Researcher: The target is a bacterial HNH endonuclease, possibly just one domain of it, and the binder is an antibody Fv.

The target sequence is: MARPYIPVEVERRVRSTAKNRCGYCLSPQHLVMARLEIDHIKPVSKGGSSEEINLWLACPLCNGYKSDKTTATDPDTGETVELFNPRTQVWSEHFYWTQDGLRIVGKTPTGRATVIALHLSNDPDALEVRSYWVLAGWHPPED

The starting heavy chain (HC) and light chain (LC), each numbered sequentially, are: VH: DVQLQESGPSLVKPSQTLSLTCSVTGDSSPRNYWSWIRKFPGNRLEYMGFVTYSGNTSYNPSLKSRISITRDTSKNQYYLDLNSVTTEDTATYYCANLQSGYWGQGTLVTVSA VL: DIVLTQSPATLSVTPGNSVSLSCRASQSVLIFLHWYQQKSHESPRLLIKYATSRMSGIPSRFSGSGSGTDFTLSINSVETEDFGMYFCQQQLGDDVTFGGGTKLEIK

In silico complex, binder last:
């Protein structure tokens, strides 16, 4: 359970910069009972630093599926590509929500590979939770 | 309140392109799915597709070879182009935001020689 | 395509009586089933969203129930302004479909 030390001020800035949303599924902290986690974009296990430039915010589900991956296969092209980087890339350039708000659709090789690798659109519990957020009028986020 | 209004020709000749405009007014969110739906004689409704504010589209597979839905966000307008029409495309055309339940009044387009 | 089958095609009722309209989906649509009313020369009017959620301004005599594949719109004590066409619509994913409609008419 040892994590690299991240100063409180750095963690606060990362959460604020990420607008308290998961960088991958956009789930907001106030709708997720579990605390969103500080995610190493490049994992420590693969030589990633704990400097702020390598940090973002992820929900436990996305962080768990991401694990130590940095790449995944685009199902459309068969190419291995880098996963979406929420610190440097723009979410809406790589993804959009289906009308029902349940599924994230990848628009680019990176987007499609990330959807598959992080199970953004096929985790049954995530789909069910999103359906209740939609019912309440809180989801999907603005485009 | 959001208000939607369809405009365009009421008569189109076979093989031409049917082009319609949806004008959206009122206090609206920039993230909405703007759909086109048509109602045939006999009360059958057919979903045609949508465009998002950011330009993402999805089309009914039965129409995807002939349909284009576009937008001009500076005018808050959404456009339907349906190519190579036949008399079977005669219908009342609606634009709508299905999430909110706002529909335009509809415009009847007749396709005939 | 998800096919929505509405029954009956026509339902004749005396005002004051209650009715139920059926919509069956060819595969589960979860809660993403919506009900519309359309009167002659009018646009569809959204009554019920997400199977059970009545829209603002819709009289309480309208209610929706069901999930998955079997859905019902109930109208308690039908009033003369309720006559017209009723459609169900599913919105699971981006492949939206409508039912064939039930005509509610005066007996």
């Amino acid at each position: 359970m040892a994590r690299p030390y991240i100063p409180v001020e750095v963690e606060r800035r990362v959460r604020s910069t990420a607008k308290n949303r998961c960088g991958y599924c956009l789930s907001p902290q106030h709708l997720v009972m579990a605390r969103l986690e500080i995610d190493h974009i490049k994992p420590v296990s693969k030589g990633g630093s704990s400097e702020e430039i390598n940090l973002w915010l992820a929900c436990p589900l996305c962080n768990g599926y991401k694990s130590d991956k940095t790449t995944a296969t685009d199902p459309d092209t068969g190419e291995t590509v880098e996963l979406f980087n929420p610190r440097t890339q723009v979410w809406s350039e790589h993804f959009y929500w289906t009308q029902d708000g349940l599924r994230i659709v990848g628009k680019t090789p990176t987007g499609r590979a990330t959807v598959i690798a992080l199970h953004l659109s096929n985790d049954p519990d995530a789909l069910e939770v999103r359906s209740y957020w939609v019912l309440a009028g809180w989801h999907p986020p603005e485009d | 309140d959001v208000q939607l209004q369809e405009s365009g020709p009421s008569l189109v000749k076979p093989s031409q392109t049917l082009s319609l405009t949806c004008s959206v007014t009122g206090d609206s969110s920039p993230r909405n799915y703007w759909s086109w739906i048509r109602k045939f004689p006999g009360n059958r409704l057919e979903y045609m597709g949508f465009v998002t504010y950011s330009g993402n589209t999805s089309y009914n597979p039965s129409l995807k070879s002939r349909i284009s839905i576009t937008r001009d966000t500076s005018k808050n307008q959404y456009y339907l182009d349906l190519n190579s029409v036949t008399t079977e495309d005669t219908a009342t055309y609606y634009c709508a935001n299905l999430q909110s339940g706002y529909w335009g009044q509809g415009t009847l387009v007749t396709v005939s020689a | 395509d998800i096919v929505l089958t509405q029954s009956p095609a026509t339902l004749s009722v005396t005002p004051g009586n209650s009715v139920s309209l059926s919509c069956r989906a060819s595969q589960s649509v979860l809660i993403f089933l919506h009900w519309y009313q359309q009167k002659s020369h009018e646009s569809p009017r959204l009554l019920i969203k997400y199977a059970t959620s009545r829209m603002s301004g819709i009289p309480s005599r309208f209610s929706g129930s069901g999930s998955g594949t079997d859905f019902t719109l109930s109208i308690n004590s039908v009033e003369t302004e309720d006559f017209g066409m009723y459609f169900c619509q599913q919105q699971l994913g981006d492949d939206v479909t409508f039912g064939g409609g039930t005509k509610l008419e005066i007996k």

Where is the site?

Modeller: It spans target Tyr96 and Trp97 in a strand, the loop from Thr98 to Asp100, a helical patch including Ser131, Val134 and Leu135, and the acidic tail, Glu142 and Asp143. All structures and binding effects here are computed and would need experimental confirmation.

Researcher: Does HC S29G, in CDR-H1, gain or lose affinity?

Modeller: Neither; predicted affinity is conserved. Neither serine nor glycine makes lasting contact with the target here. The starting design remains the running best.

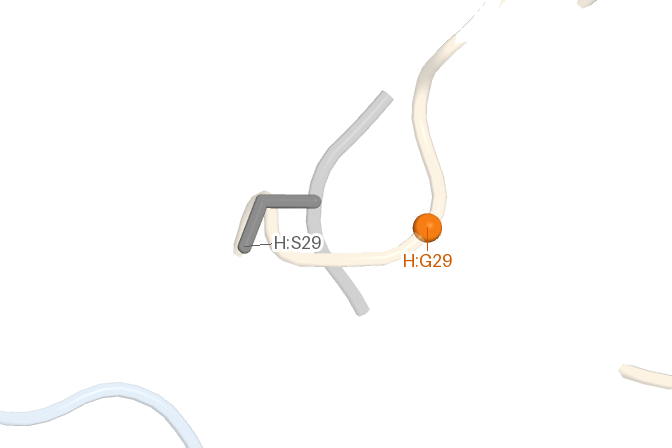
HC S29G, with the old binder overlaid on the new pose and no target residue close enough to draw; close-ups show old side chains in gray, new ones in orange and target residues in blue. In every panel, a dashed line is a polar contact in that particular model; the text counts only contacts that most of the models share.

Researcher: Is binding tighter, looser or the same with HC S54V, in CDR-H2?

Modeller: Looser, by prediction, so it is dropped. HC Ser54 hydrogen-bonds to target Asp143, which valine's side chain cannot do. That probably matters, although the variant has no reliable pose to confirm it.

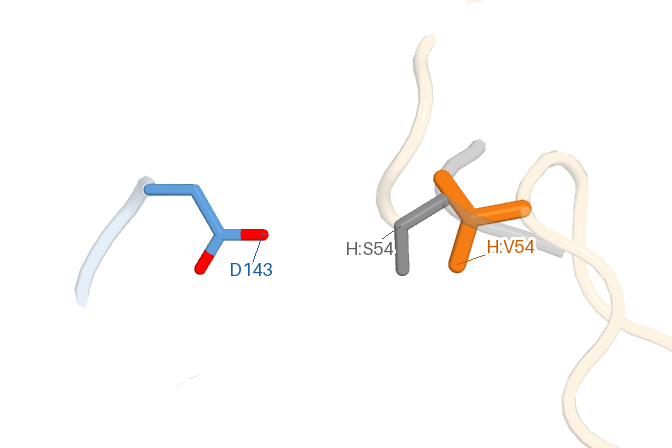
HC S54V beside target Asp143.

Researcher: What's the verdict on LC Y50E, L92I and G93A together?

Modeller: Unfavorable: much weaker predicted binding, and the candidate is discarded. LC Tyr50, in CDR-L2, rests against target Val134 and Leu135, a greasy surface that should suit glutamate poorly. In CDR-L3, LC Leu92 only grazes target Asp100 and Leu102, while the LC Gly93 backbone hydrogen-bonds to Asp100. The new pose is uncertain, and no single mutation can be blamed.

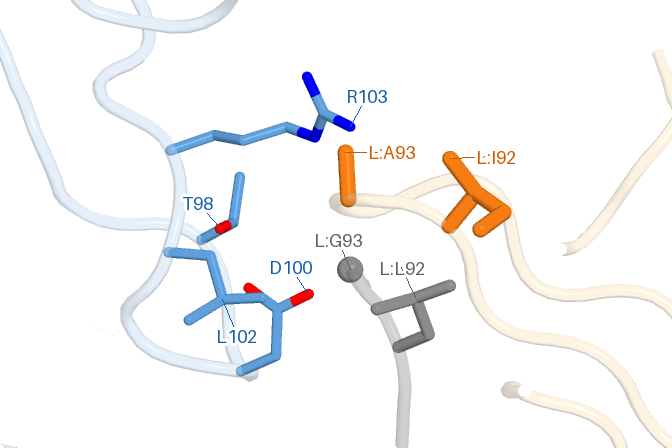
LC G93A and L92I with target Thr98, Asp100, Leu102 and Arg103.

Researcher: Summarise the consequence of HC T52H, in CDR-H2.

Modeller: Reduced binding is predicted, so threonine stays. HC Thr52 has no persistent target contact and the variant cannot be placed reliably, so contacts don't explain the loss.

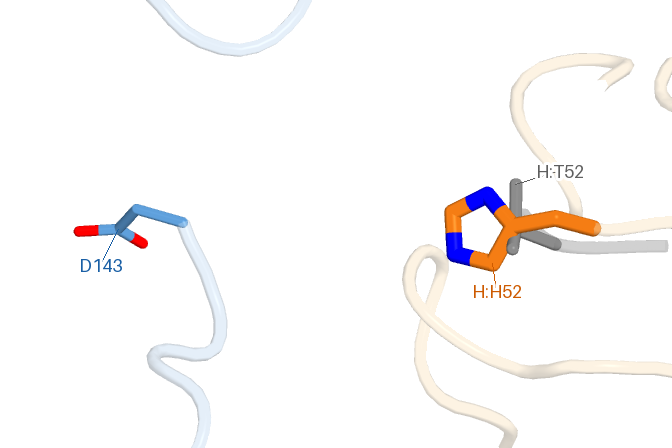
HC T52H near target Asp143.

Researcher: How does HC F50H affect recognition of the target?

Modeller: Recognition is expected to suffer, and we keep phenylalanine. HC Phe50, in CDR-H2, lies against target Gln99. A smaller, more polar ring may cover that side chain less well, though the variant's placement is unresolved.

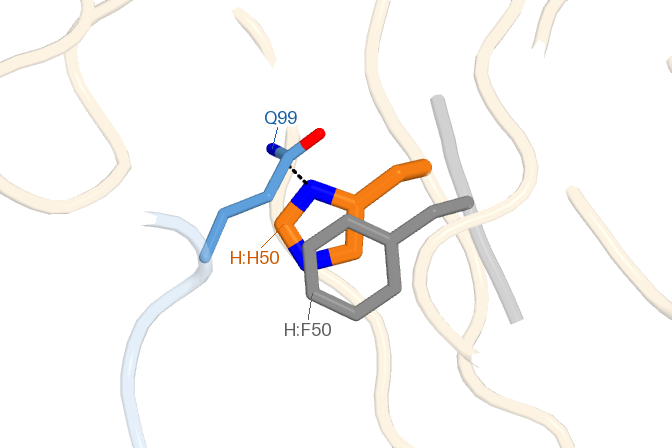
HC F50H beside target Gln99.

Researcher: Does combining HC S54T with LC I31L and F32H gain or lose affinity?

Modeller: It loses predicted affinity and is set aside. Threonine retains a hydroxyl like the one HC Ser54 offers target Asp143, but adds a branch. In CDR-L1, LC Ile31 touches target Leu135, and LC Phe32 sits against target Asp100, Leu102 and Ser131. Leucine changes the shape and histidine adds polarity, but without a trustworthy pose or separate variants, the cause stays open.

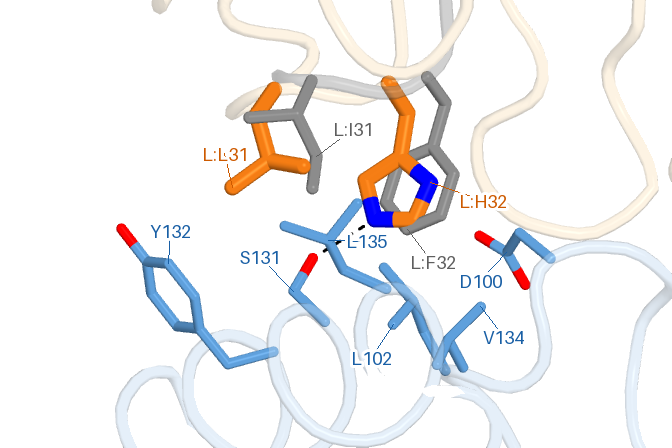
LC F32H and I31L with target Asp100, Leu102, Ser131, Tyr132, Val134 and Leu135.

Researcher: Tighter, looser or the same for HC Y33H, in CDR-H1?

Modeller: Looser in the prediction, so tyrosine stays. HC Tyr33 hydrogen-bonds to the backbone of target Trp97 and leans on target Gln99. Histidine is probably too short to do both, though its own position is in doubt.

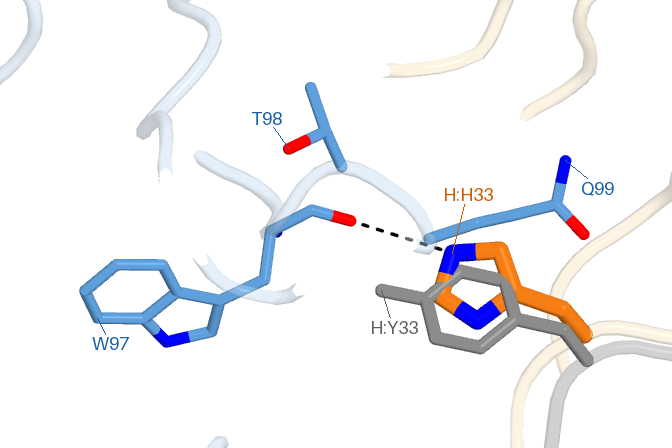
HC Y33H with target Trp97, Thr98 and Gln99.

Researcher: What's the verdict on HC F50Q and N56K with LC G93Y?

Modeller: Unfavorable: far weaker computed binding, with no dependable pose. HC Phe50 gives up the ring that covers target Gln99. HC Asn56, in CDR-H2, touches target Tyr96 and hydrogen-bonds to target Lys107, which could repel a lysine. Tyrosine adds bulk where the LC Gly93 backbone meets target Asp100. Any of these could contribute, and the starting design is still the running best.

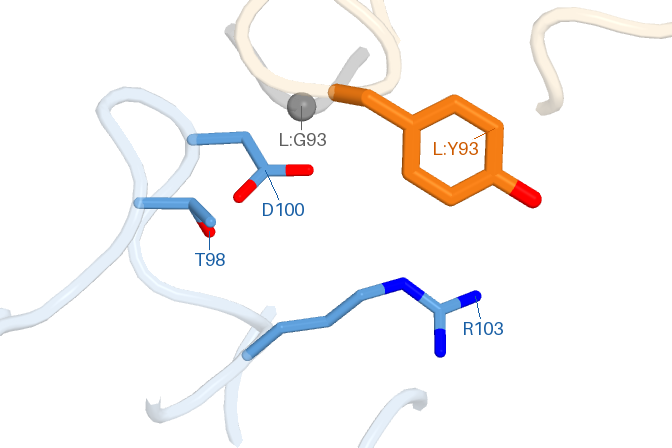
LC G93Y, overlaid on the earlier design's pose, with target Thr98, Asp100 and Arg103.

Researcher: Summarise the consequence of HC Y53S, in CDR-H2.

Modeller: Predicted binding is essentially unaltered, and the mutation is not adopted. HC Tyr53 only brushes target Asp143, and serine makes no lasting contact, so the ring seems dispensable. Elsewhere, LC Phe32 reaches target Val134, while HC Asn56 stops packing against target Lys107 and HC Gln99 loses its hydrogen bond to the backbone of target Gln99.

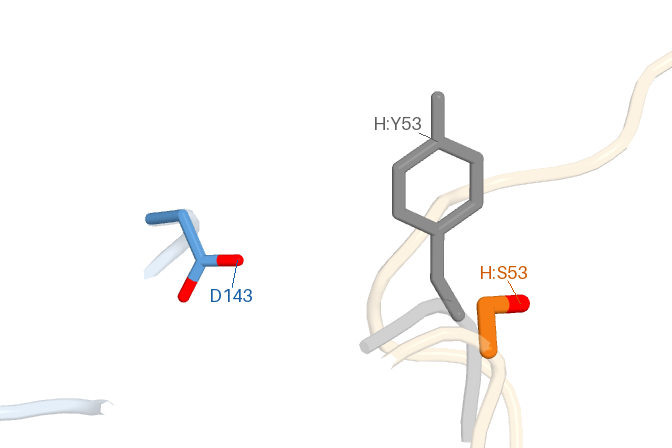
HC Y53S near target Asp143.

Researcher: Help me understand what LC I31F does to recognition.

Modeller: Predicted recognition improves greatly, making this the running best. LC Ile31 touches only target Leu135, whereas phenylalanine spans Ser131 and Leu135. Neighbouring LC Phe32 also reaches target Val134. The broader ring probably covers the helical patch more fully, outweighing the lost hydrogen bond from HC Gln99 to the target Gln99 backbone.

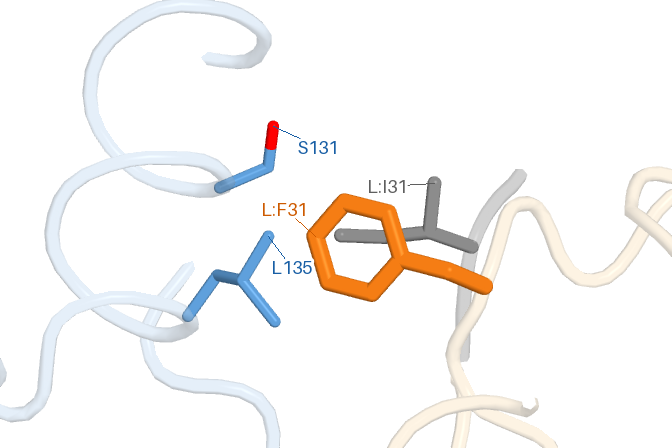
LC I31F with target Ser131 and Leu135.

Researcher: On that design, do HC S35N and S54R with LC Q91M gain or lose affinity?

Modeller: They gain predicted affinity, and all three join the running best. In CDR-H1, HC Ser35 scarcely reaches target Gln99, but the longer asparagine hydrogen-bonds to it. HC Arg54 replaces serine's hydrogen bond to target Asp143 with a salt bridge and also touches target Ser92. In CDR-L3, LC Met91 keeps glutamine's packing against target Gln99 but loses its hydrogen bond.

Elsewhere, HC Tyr47 loses its bond to target Gln99, while HC Arg31 gains contact with target Glu142 and a hydrogen bond to the target Pro140 backbone. Positive charge plausibly suits the acidic tail, but the credit belongs to the group.

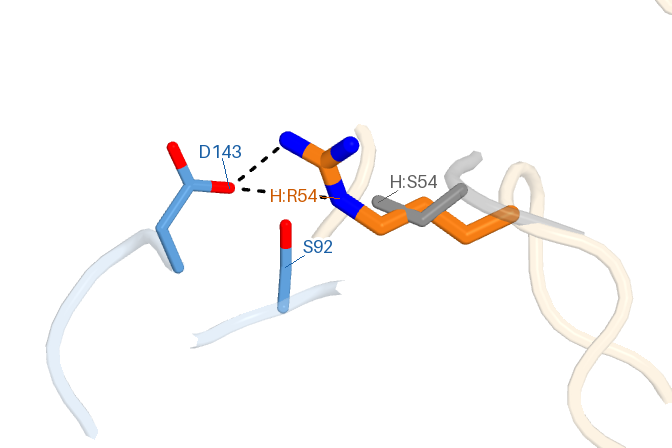
HC S54R with target Ser92 and Asp143.

Researcher: Tighter, looser or the same with HC N35S and N56Y plus LC F31I?

Modeller: Much looser, as modelled, so none is kept. Serine at HC 35 gives up the hydrogen bond to target Gln99, although HC Tyr47 and HC Gln99 now bond to that residue. HC Tyr56 still touches target Lys107 but loses asparagine's hydrogen bond to it and the contact with target Tyr96. Isoleucine at LC 31 retains target Leu135 but loses Ser131 and Tyr132, which the ring reaches in the running best. That reversal probably contributes, given the I31F result, but its share is unknown.

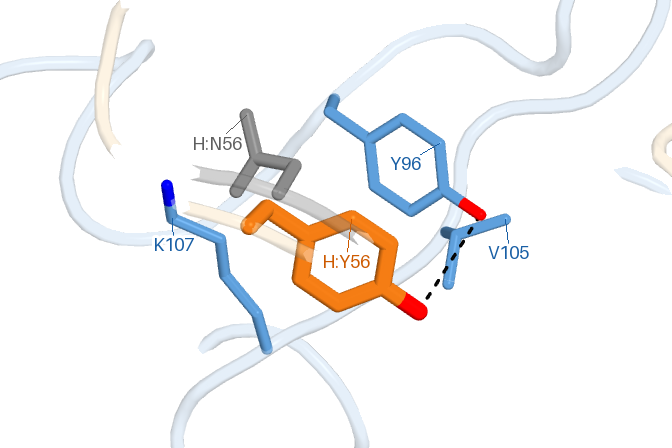
HC N56Y with target Tyr96, Val105 and Lys107.

Researcher: What's the verdict on HC N35W?

Modeller: Unfavorable: much weaker predicted binding, so asparagine stays. Tryptophan presses against target Gln99 without asparagine's hydrogen bond. HC Tyr33 loses contact with target Thr98, and HC Arg31 loses its bond to the target Pro140 backbone. New interactions, including a salt bridge from HC Arg31 to target Glu142, fail to compensate. Since small serine is tolerated here in earlier designs, bulk is a likely problem.

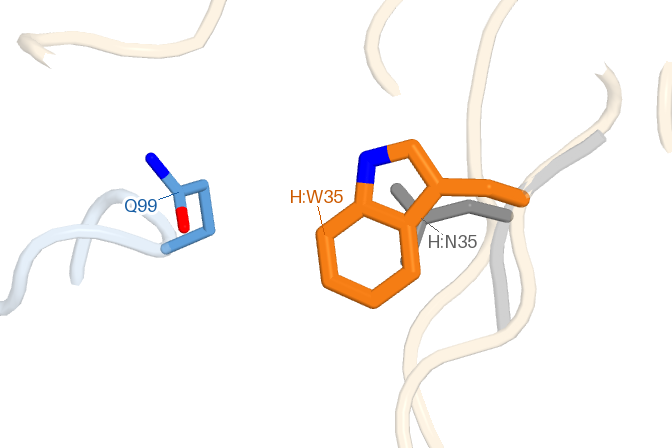
HC N35W beside target Gln99.

Researcher: Summarise the consequence of LC D94N, in CDR-L3.

Modeller: Enhanced binding is predicted, and this becomes the running best. Like aspartate, LC Asn94 lies against target Thr98 and hydrogen-bonds to the target Gln99 backbone, but it adds a hydrogen bond to target Tyr96. The amide keeps the shape while offering a donor, and shedding negative charge near an acidic loop may also help.

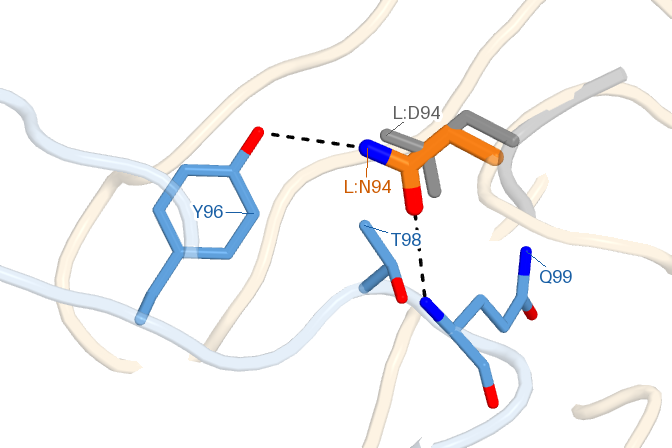
LC D94N with target Tyr96, Thr98 and Gln99.

Researcher: Which design is best overall?

Modeller: The one carrying HC S35N and S54R with LC I31F, Q91M and D94N. Its interface is modelled with confidence, and its predicted binding is far stronger than the starting design's.

Its sequences are: VH: DVQLQESGPSLVKPSQTLSLTCSVTGDSSPRNYWNWIRKFPGNRLEYMGFVTYRGNTSYNPSLKSRISITRDTSKNQYYLDLNSVTTEDTATYYCANLQSGYWGQGTLVTVSA VL: DIVLTQSPATLSVTPGNSVSLSCRASQSVLFFLHWYQQKSHESPRLLIKYATSRMSGIPSRFSGSGSGTDFTLSINSVETEDFGMYFCQQMLGNDVTFGGGTKLEIK

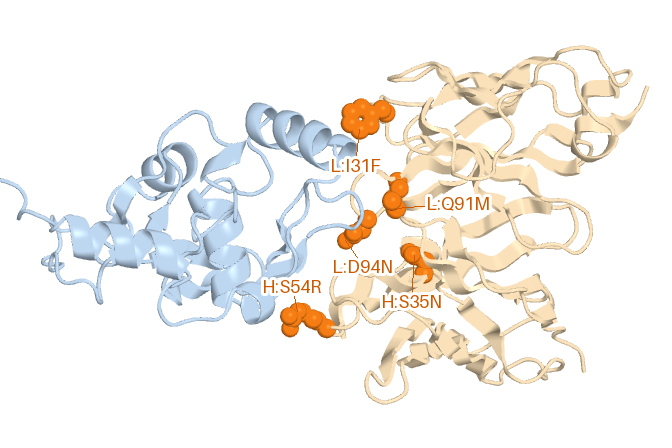
The whole final complex, with the target in pale blue, the binder in pale orange and side chains that differ from the start as orange spheres.

Researcher: What does this target want from a binder?

Modeller: The predictions favor enclosing target Gln99 with aromatic rings at HC 33 and 50, with tyrosine at HC 33 also reaching the target Trp97 backbone. The best design adds a compact hydrogen-bonding side chain at HC 35 and methionine at LC 91.

On the helical patch, they favor aromatics at LC 31, 32 and 50, with the clearest evidence for phenylalanine at LC 31. They also favor a neutral amide at LC 94 facing target Tyr96. With less direct evidence, they support asparagine at HC 56 for target Lys107, glycine at LC 93 for target Asp100, and a polar partner such as arginine at HC 54 for target Asp143.

They disfavor tryptophan at HC 35, valine at HC 54, and histidine at HC 33, 50 or 52.